The target was a ferritin-like domain-containing protein from Actinomycetota.

Target sequence: MASRRHLYDIFNQFLRLARTAKLQYEQHLTDIDHEPAQSILANIINEENQHIQWLVTGIEDAGGIPAADHYDTVNPEVFEHMMRANYDLESQIVSEYELHLEEIWDPQLRALAEVILKQARSHKEEFRGLLEDFGTDELMDETG

Starting minibinder sequence: QSLDFSDSDDDDDIELLKDFGLFAVEALKEQGIEGVDELEEDIDQIDFEGMTENEIFEKMMEAIREFRNR

Co-folded model of the target and the binder:
Amino acid sequence: MASRRHLYDIFNQFLRLARTAKLQYEQHLTDIDHEPAQSILANIINEENQHIQWLVTGIEDAGGIPAADHYDTVNPEVFEHMMRANYDLESQIVSEYELHLEEIWDPQLRALAEVILKQARSHKEEFRGLLEDFGTDELMDETG
Amino acid sequence: QSLDFSDSDDDDDIELLKDFGLFAVEALKEQGIEGVDELEEDIDQIDFEGMTENEIFEKMMEAIREFRNR
Repeated sequence: MASRRHLYDIFNQFLRLARTAKLQYEQHLTDIDHEPAQSILANIINEENQHIQWLVTGIEDAGGIPAADHYDTVNPEVFEHMMRANYDLESQIVSEYELHLEEIWDPQLRALAEVILKQARSHKEEFRGLLEDFGTDELMDETG
Repeated sequence: QSLDFSDSDDDDDIELLKDFGLFAVEALKEQGIEGVDELEEDIDQIDFEGMTENEIFEKMMEAIREFRNR
């Protein structure tokens, strides 16, 4: 059974990733001019805000101290590279949750992790869809 | 919004919070905890009307905590 401090460390890793995602997607949202992508990013940003609040609450309820920091964001100038960076970040988030899921013994924290993982998988698919629709593997044939 | 959809964002959030409750029930069952059906019923009886997502989440957390203290 993982120690309670180990659970705090795991969930603070999740929290840092959520803070990173929120900031990265906010920066991209201000820079893009594609209305469908703007709507998708705005919705994902709202969900990341919810994740941050839930993770803070879950960590505090478990007796931990929520981390306030985040990792570096990735902010390329080209739309397709932005969506690739976002896909990669969600892929990293999914991988981190999957790596630790089996060791989260606390039922409330386990349920929280499973819910966020479900949404991270959905975010990953939304970014993949944007890459296929707006900046496909041809990426508009070198953006057209 | 006049349609339930934006309600469609609200519906997605409600569905997510129902999943939260389901995952907690499943985690307790995996541990062999008895009486989890009572928790599931308590969660099913939560009235979401007028609540924000964070209020619903906190209510779910409270229900689970109270069950664990029984």

All structures and binding outcomes described here were predicted by computation rather than measured.

## Mutant 1: F23I, A27T, E30A and R68D

In the binder's first helix, F23 lay against the target's A111, E114 and V115, A27 met P107 and R110, and E30 grazed R110. In its third helix, R68 formed a salt bridge with target D106, touched P107 and hydrogen-bonded to Q108. In the predictions, replacing all four appeared to compromise binding, and the starting design remained the running best.

The mutant could not be placed reliably on the target. R68D was a plausible culprit, since it put a negative charge where a positive one had paired with an aspartate, but the four effects could not be separated.

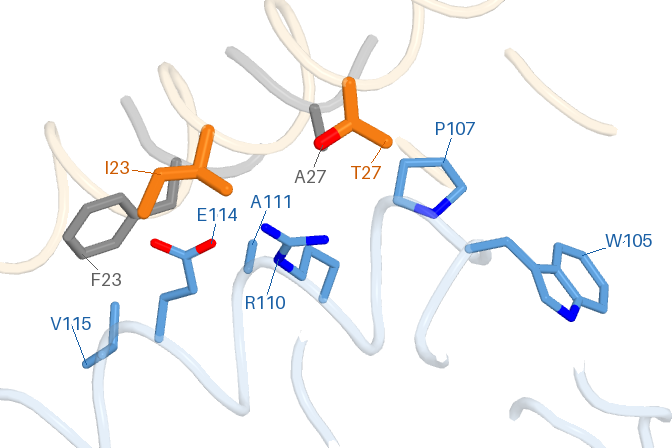
F23I and A27T beside target P107, R110, A111, E114 and V115, with old side chains in gray, new ones in orange and target residues in blue. Each close-up shows one of several predicted models, with close polar atoms joined by dashes; the description keeps to bonds found in a majority of the models.

## Mutant 2: L16Q and F57Y

Binder L16, in the first helix, rested on target W54, V115 and Q119, while F57, in the third, covered W54, T57 and L112. The L16Q/F57Y mutant was predicted to bind far less tightly than the running best.

No dependable binding mode emerged. Both mutations brought polar groups to a largely hydrophobic patch around target W54. Burying an amide or hydroxyl is costly unless it finds a hydrogen-bond partner, which may explain the loss.

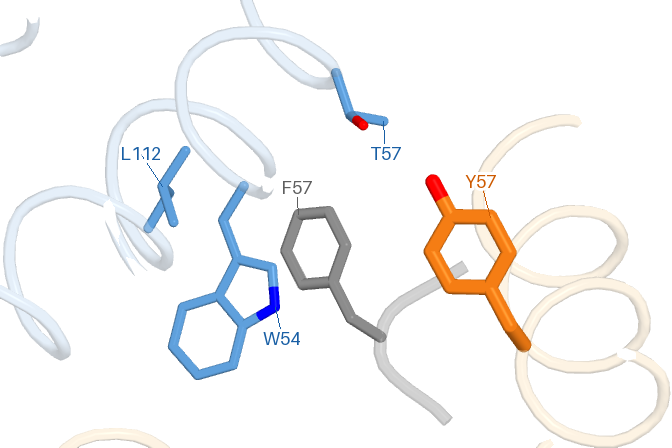
F57Y, laid onto the earlier design's pose, with target W54, T57 and L112.

## Mutant 3: D9W and R65N

The binder's loop residue D9 only brushed target N43, whereas R65, in the third helix, formed a salt bridge with target D61. With D9W and R65N in place, the binder was predicted to underperform the running best by a wide margin.

Its position on the target was uncertain. Asparagine is short and uncharged and could not have reproduced the salt bridge, though the bulky tryptophan may also have interfered.

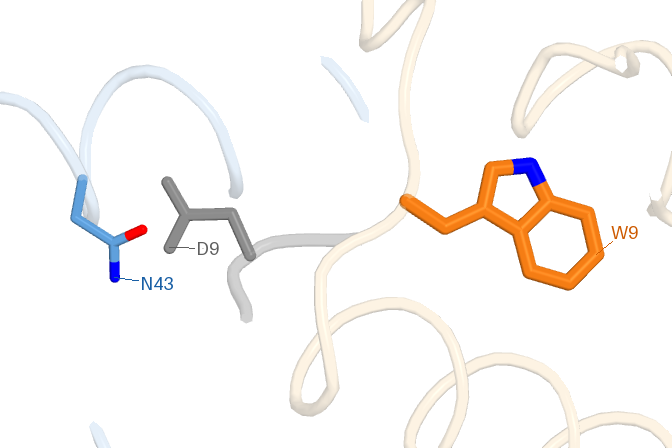
D9W, laid onto the earlier design's pose, with target N43.

## Mutant 4: F23L and R68H

F23L altered the binder's ring over target A111, E114 and V115, and R68H replaced the arginine that reached D106, P107 and Q108. The computed outcome was a steep decline in binding.

The complex had no well-defined arrangement. Leucine preserved hydrophobic character, but histidine, shorter than arginine and mostly neutral, was probably a poor partner for target D106. Either change could have contributed.

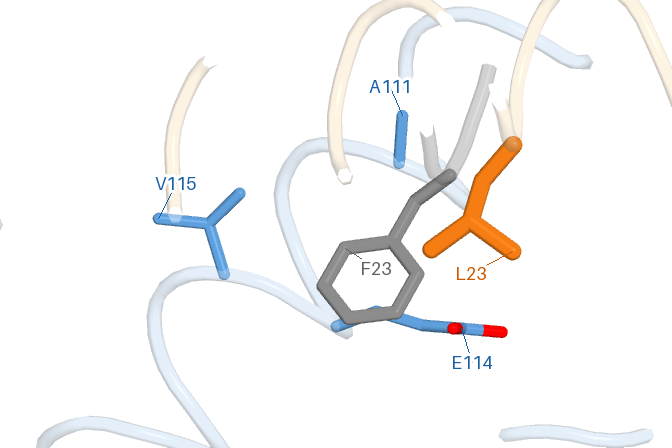
F23L with target A111, E114 and V115.

## Mutant 5: D9S, F20L, A27L and F57L

Binder F20, in the first helix, sat on target A111, L112 and V115, sharing L112 with F57, which also covered W54 and T57. D9 skimmed target N43, and A27 met P107 and R110. In the model, the quadruple mutant looked like a much worse binder than the running best.

It found no convincing fit. Trading two aromatic rings for leucines may have left the hydrophobic patch underfilled, while leucine at position 27 may have been too large.

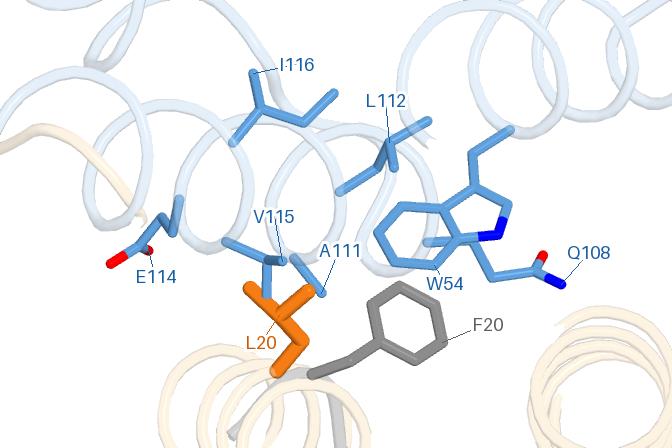
F20L, laid onto the earlier design's pose, with target residues including W54, A111, L112 and V115.

## Mutant 6: D12A, K18R, F23I and L28F

All four mutations fell in the binder's first helix. D12 and K18 had no steady target contact, F23 lay against target A111, E114 and V115, and L28 touched P107. Owing to these changes, the modelled complex strengthened, and the mutant became the running best.

The binder shifted on the target. I23 kept A111 and E114 but left V115, F28 rested on P107, and A12 and R18 stayed unengaged. Binder Q31 gained contact with P107 as R68 lost it, and binder M61 gave up its contact with target D61 and its backbone hydrogen bond to Q108. An aromatic ring often sits well against proline, so F28 may have helped, although no mutation was isolated. The return of F23I suggested that it had not, by itself, caused the first mutant's decline.

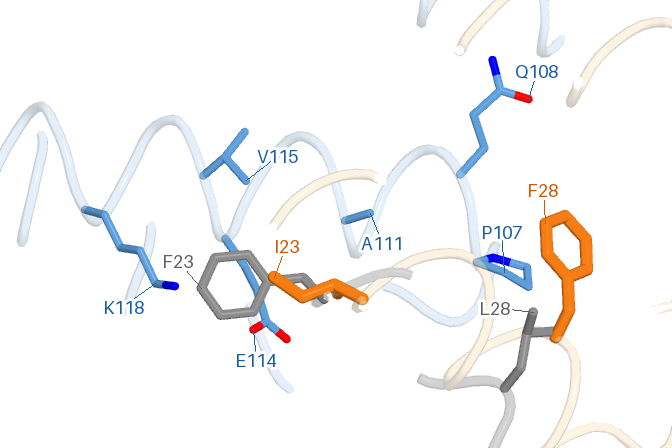
F23I and L28F with target residues including P107, A111, E114 and V115.

## Mutant 7: L16F and F20Y

Binder L16 now touched target W54, V115, K118 and Q119, and F20 still sat on A111, L112 and V115. By the calculations, L16F with F20Y appeared to compromise binding severely.

No trustworthy pose was obtained. Both replacements were larger and one added a hydroxyl. Alongside the earlier mutants with L16Q and F20L, this suggested a patch sensitive to shape as well as polarity.

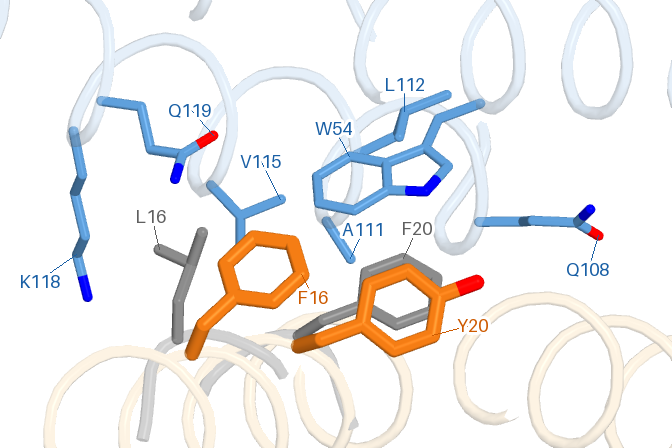
F20Y and L16F, laid onto the earlier design's pose, with target residues including W54, A111, L112 and V115.

## Mutant 8: E58R

Binder E58, in the third helix, made only glancing contact with target T57. The E58R mutant was expected to bind less tightly than the running best.

R58 had no steady target partner. The contacts did not explain the decline, though reversing a charge can disturb electrostatics within the binder itself.

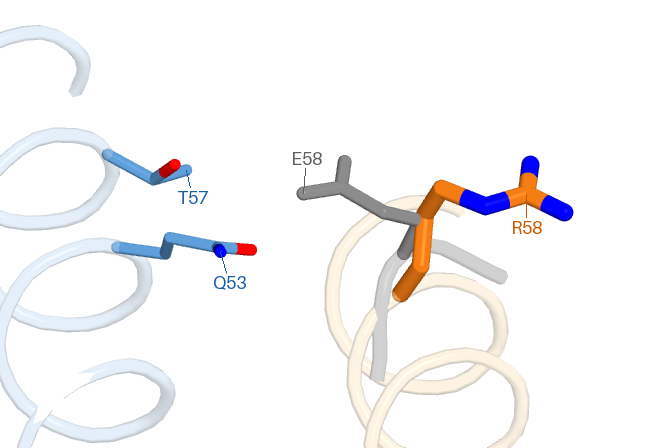
E58R with target Q53 and T57.

## Mutant 9: L16A, F20H, A27K and R65F

Binder L16 and F20 covered the target patch that included W54, L112 and V115, A27 touched P107, and R65 lay against D61 in a salt bridge. With all four replaced, the binder was predicted to fall far short of the running best.

Its placement was unresolved. The mutations shrank one hydrophobic side chain, made another polar, put a long charged one beside the proline and removed an ion pair. Any of these could have mattered.

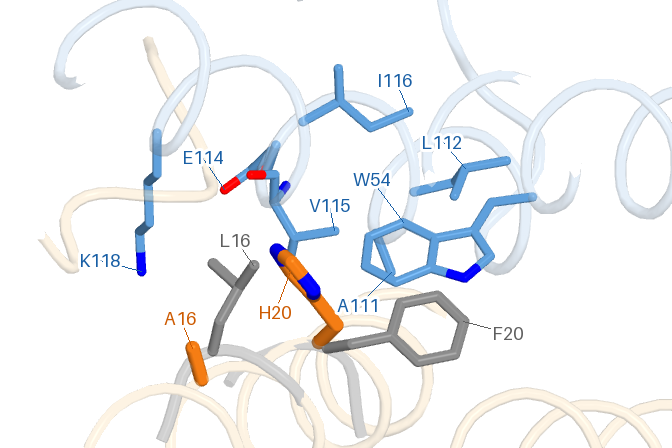
F20H and L16A, laid onto the earlier design's pose, with target residues including W54, A111, L112 and V115.

## Mutant 10: R68A

A single change, R68A, was made to the binder, at the arginine that paired with target D106 and hydrogen-bonded to Q108. The predicted outcome was a large decline in binding.

The mutant could not be positioned with confidence. Alanine can make neither interaction, so this result isolated R68 as a likely anchor and made its loss a more probable cause of the declines in mutants 1 and 4.

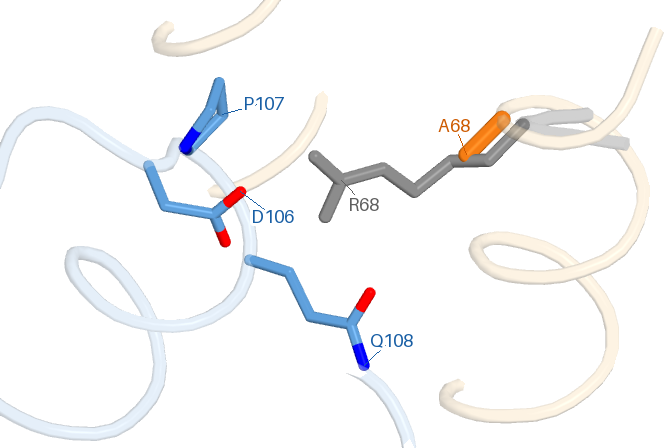
R68A, laid onto the earlier design's pose, with target D106, P107 and Q108.

## Mutant 11: L22R

Binder L22, in the first helix, had no lasting contact with the target. The L22R mutant looked like a better binder in the predictions and was carried forward as the running best.

R22 made no lasting contact either, so the interface offered no explanation. Arginine may simply have suited an exposed position on this acidic binder better than leucine did.

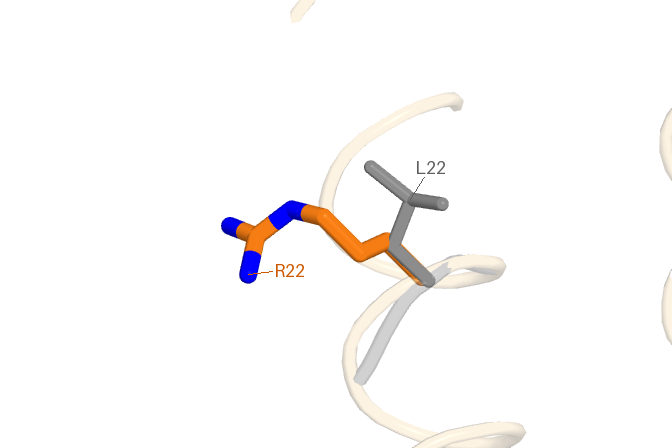
L22R, with no target residue close enough to be drawn.

## Mutant 12: L16Q and Q31M

Binder L16 rested on target W54, V115 and Q119. Further along the same helix, Q31 hydrogen-bonded to the backbone of target W105 and touched P107. Owing to L16Q and Q31M, the modelled complex weakened greatly.

No reliable structure of the pair resulted. Methionine lacks the amide that made the hydrogen bond, and glutamine again brought polarity to the hydrophobic patch. L16Q had now appeared in two large declines, though never alone.

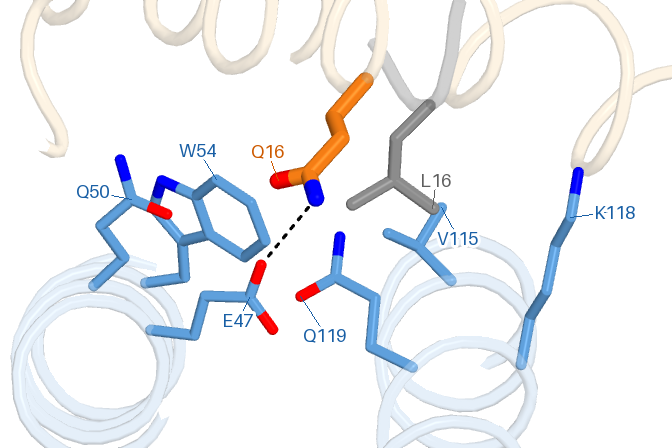
L16Q with target residues including W54, V115, K118 and Q119.

## Mutant 13: A24M

Binder A24, in the first helix, lay at the edge of contact with target P107 and A111. In the predictions, A24M appeared to compromise binding badly.

M24 did press against P107, so a fuller contact was no guarantee of improvement. A small residue here probably let the helix approach the target closely, and methionine may have crowded that fit.

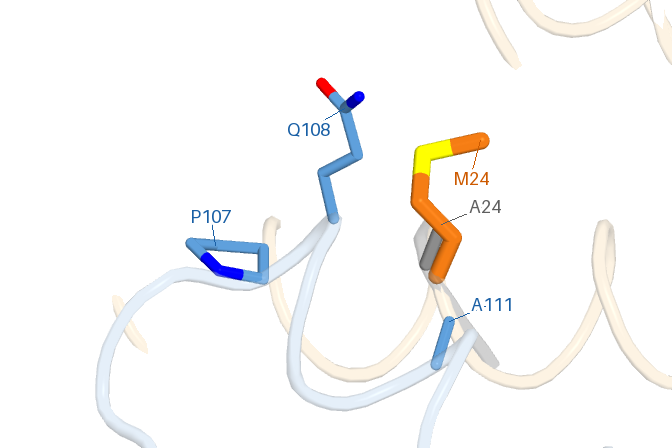
A24M with target P107, Q108 and A111.

## Mutant 14: F5N, A27T and E53I

The binder's loop residue F5 had no steady target partner, A27 touched target P107, and E53, in the third helix, brushed Q50. This triple mutant was predicted to bind more tightly than the running best and took its place.

N5 stayed unengaged and T27 kept the proline contact, while I53 now lay against target W54. Extending hydrophobic cover over the tryptophan was an attractive explanation, but E53I was not tested alone.

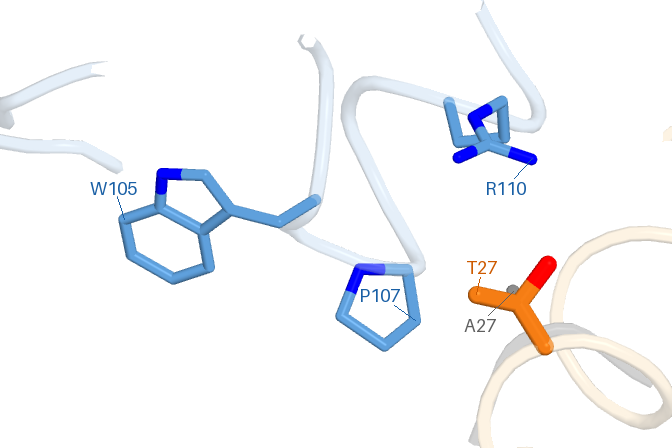
A27T with target W105, P107 and R110.

## Mutant 15: R68Q

Binder R68 still held its salt bridge to target D106 and its hydrogen bond to Q108. With R68Q in place, the binder was predicted to underperform the running best.

Q68 hydrogen-bonded to D106 but offered no charge and no longer reached Q108. Binder M61 regained its backbone hydrogen bond to Q108, and I53 lost target W54. A neutral hydrogen bond seemed only a partial substitute for the ion pair.

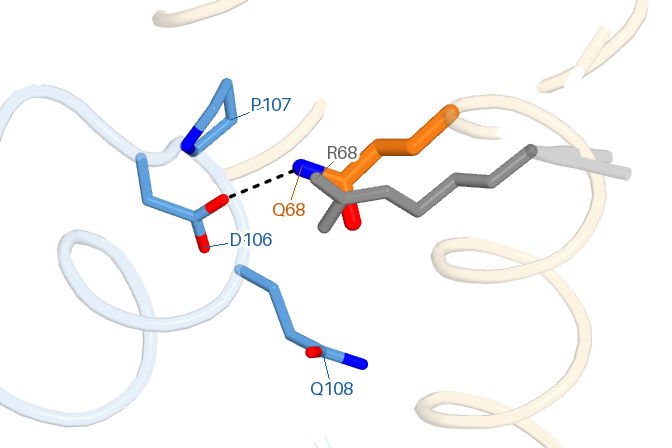
R68Q with target D106, P107 and Q108.

## Mutant 16: S2N and D9A

Two changes were made in the binder's N-terminal loop: S2N, at a residue with no steady target contact, and D9A, at one that grazed target N43. The computed outcome was an improvement in binding, and both mutations joined the running best.

Neither new residue engaged the target consistently, leaving the gain unexplained by contacts. D9 was evidently dispensable, which shifted suspicion in mutants 3 and 5 toward their other mutations, without clearing tryptophan or serine at this position.

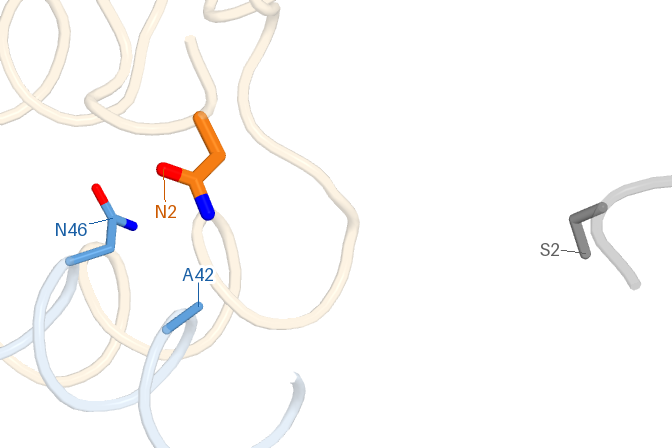
S2N, with the old binder laid onto the new pose, and target A42 and N46.

## Mutant 17: D4Y

Binder D4, in the same loop, lightly touched target N46. In the model, the D4Y mutant looked like neither a better nor a worse binder than the running best, and it was not kept.

Y4 skimmed target N43 instead, and binder E58 gained a hydrogen bond to target T57. The position was probably too peripheral for an aromatic ring to bury much surface.

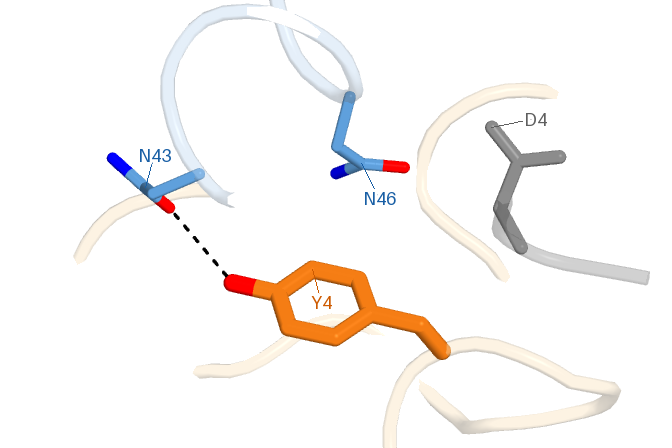
D4Y, with the old binder laid onto the new pose, and target N43 and N46.

## Mutant 18: D7I, D19E and R68E

The binder's loop residue D7 made no steady target contact, D19 in the first helix formed a salt bridge with target K118, and R68 engaged D106 and Q108. Owing to D7I, D19E and R68E, the predicted complex weakened.

I7 stayed unengaged, and E19 preserved the salt bridge while also lying against K118. Binder M61 recovered its contacts with target D61 and Q108. E68, however, placed a negative charge close to target D106. Losing the ion pair and adding repulsion was the likeliest cause, consistent with every other replacement of R68.

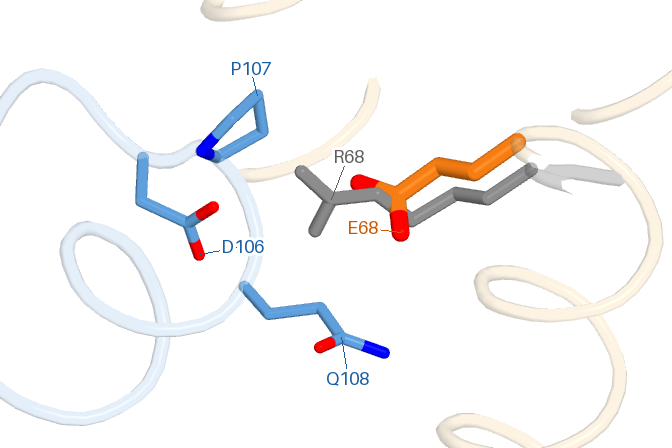
R68E with target D106, P107 and Q108.

## Mutant 19: N2S, T27A, K29R and I64M

N2S and T27A restored two of the binder's starting residues, alongside K29R in the first helix and I64M in the third. N2 and K29 lacked steady target contacts, T27 touched target P107, and I64 rested on Q108. Together the mutations appeared neutral for predicted binding, and the running best was retained.

A27 and M64 kept their predecessors' contacts, S2 and R29 stayed unengaged, and binder I23 lost touch with target R110. Unless opposing effects cancelled, S2N and A27T had contributed little to the earlier gains.

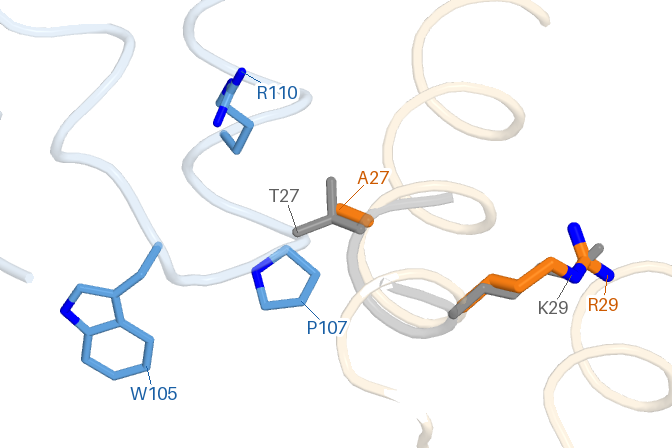
T27A and K29R with target W105, P107 and R110.

## The final design and the target's preferences

The best design overall was mutant 16, which carried S2N, F5N, D9A, D12A, K18R, L22R, F23I, A27T, L28F and E53I. It was predicted to bind far better than the starting design, with a confidently modelled interface.

Final sequence: QNLDNSDSADDADIELLRDFGRIAVETFKEQGIEGVDELEEDIDQIDFEGMTINEIFEKMMEAIREFRNR

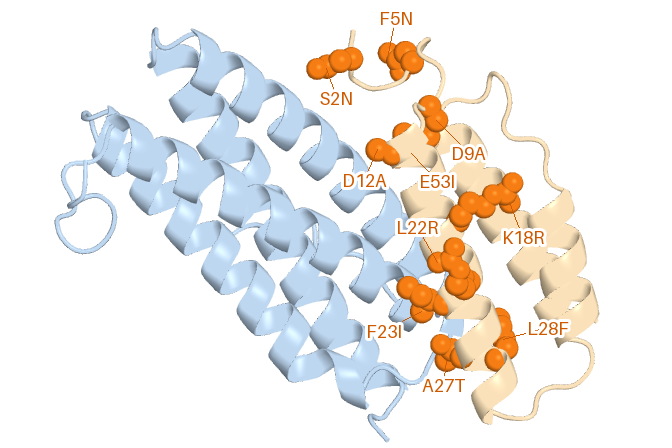
The whole final complex, with the target in pale blue, the binder in pale orange and side chains that differ from the start as orange spheres.

The predictions favored close-fitting hydrophobic cover over target W54, A111, L112 and V115, supplied by binder L16, L17, F20 and F57 and extended by I23 and I53. Every mutant that altered L16, F20 or F57 fared far worse, whether the replacement was smaller, larger or more polar, although each carried several mutations. Near target P107, the favored arrangement was alanine at binder position 24, alanine or threonine at 27 and phenylalanine at 28. Isoleucine or methionine at 64 could rest on target Q108.

Around this core, the predictions favored matched polar partners. The clearest was binder R68, which paired with target D106 and hydrogen-bonded to Q108. The final design also kept salt bridges from binder R65 to target D61 and from D19 to target K118, and hydrogen bonds from Q31 to the backbone of target W105 and from N54 to target Q53 and W54, none of them tested individually. Positions with little or no target contact offered room for gains, as L22R showed, but also for losses, as with E58R. Above all, the predictions argued against removing or reversing the charge at position 68, adding bulk at 24, and disturbing the leucine and phenylalanines at 16, 20 and 57.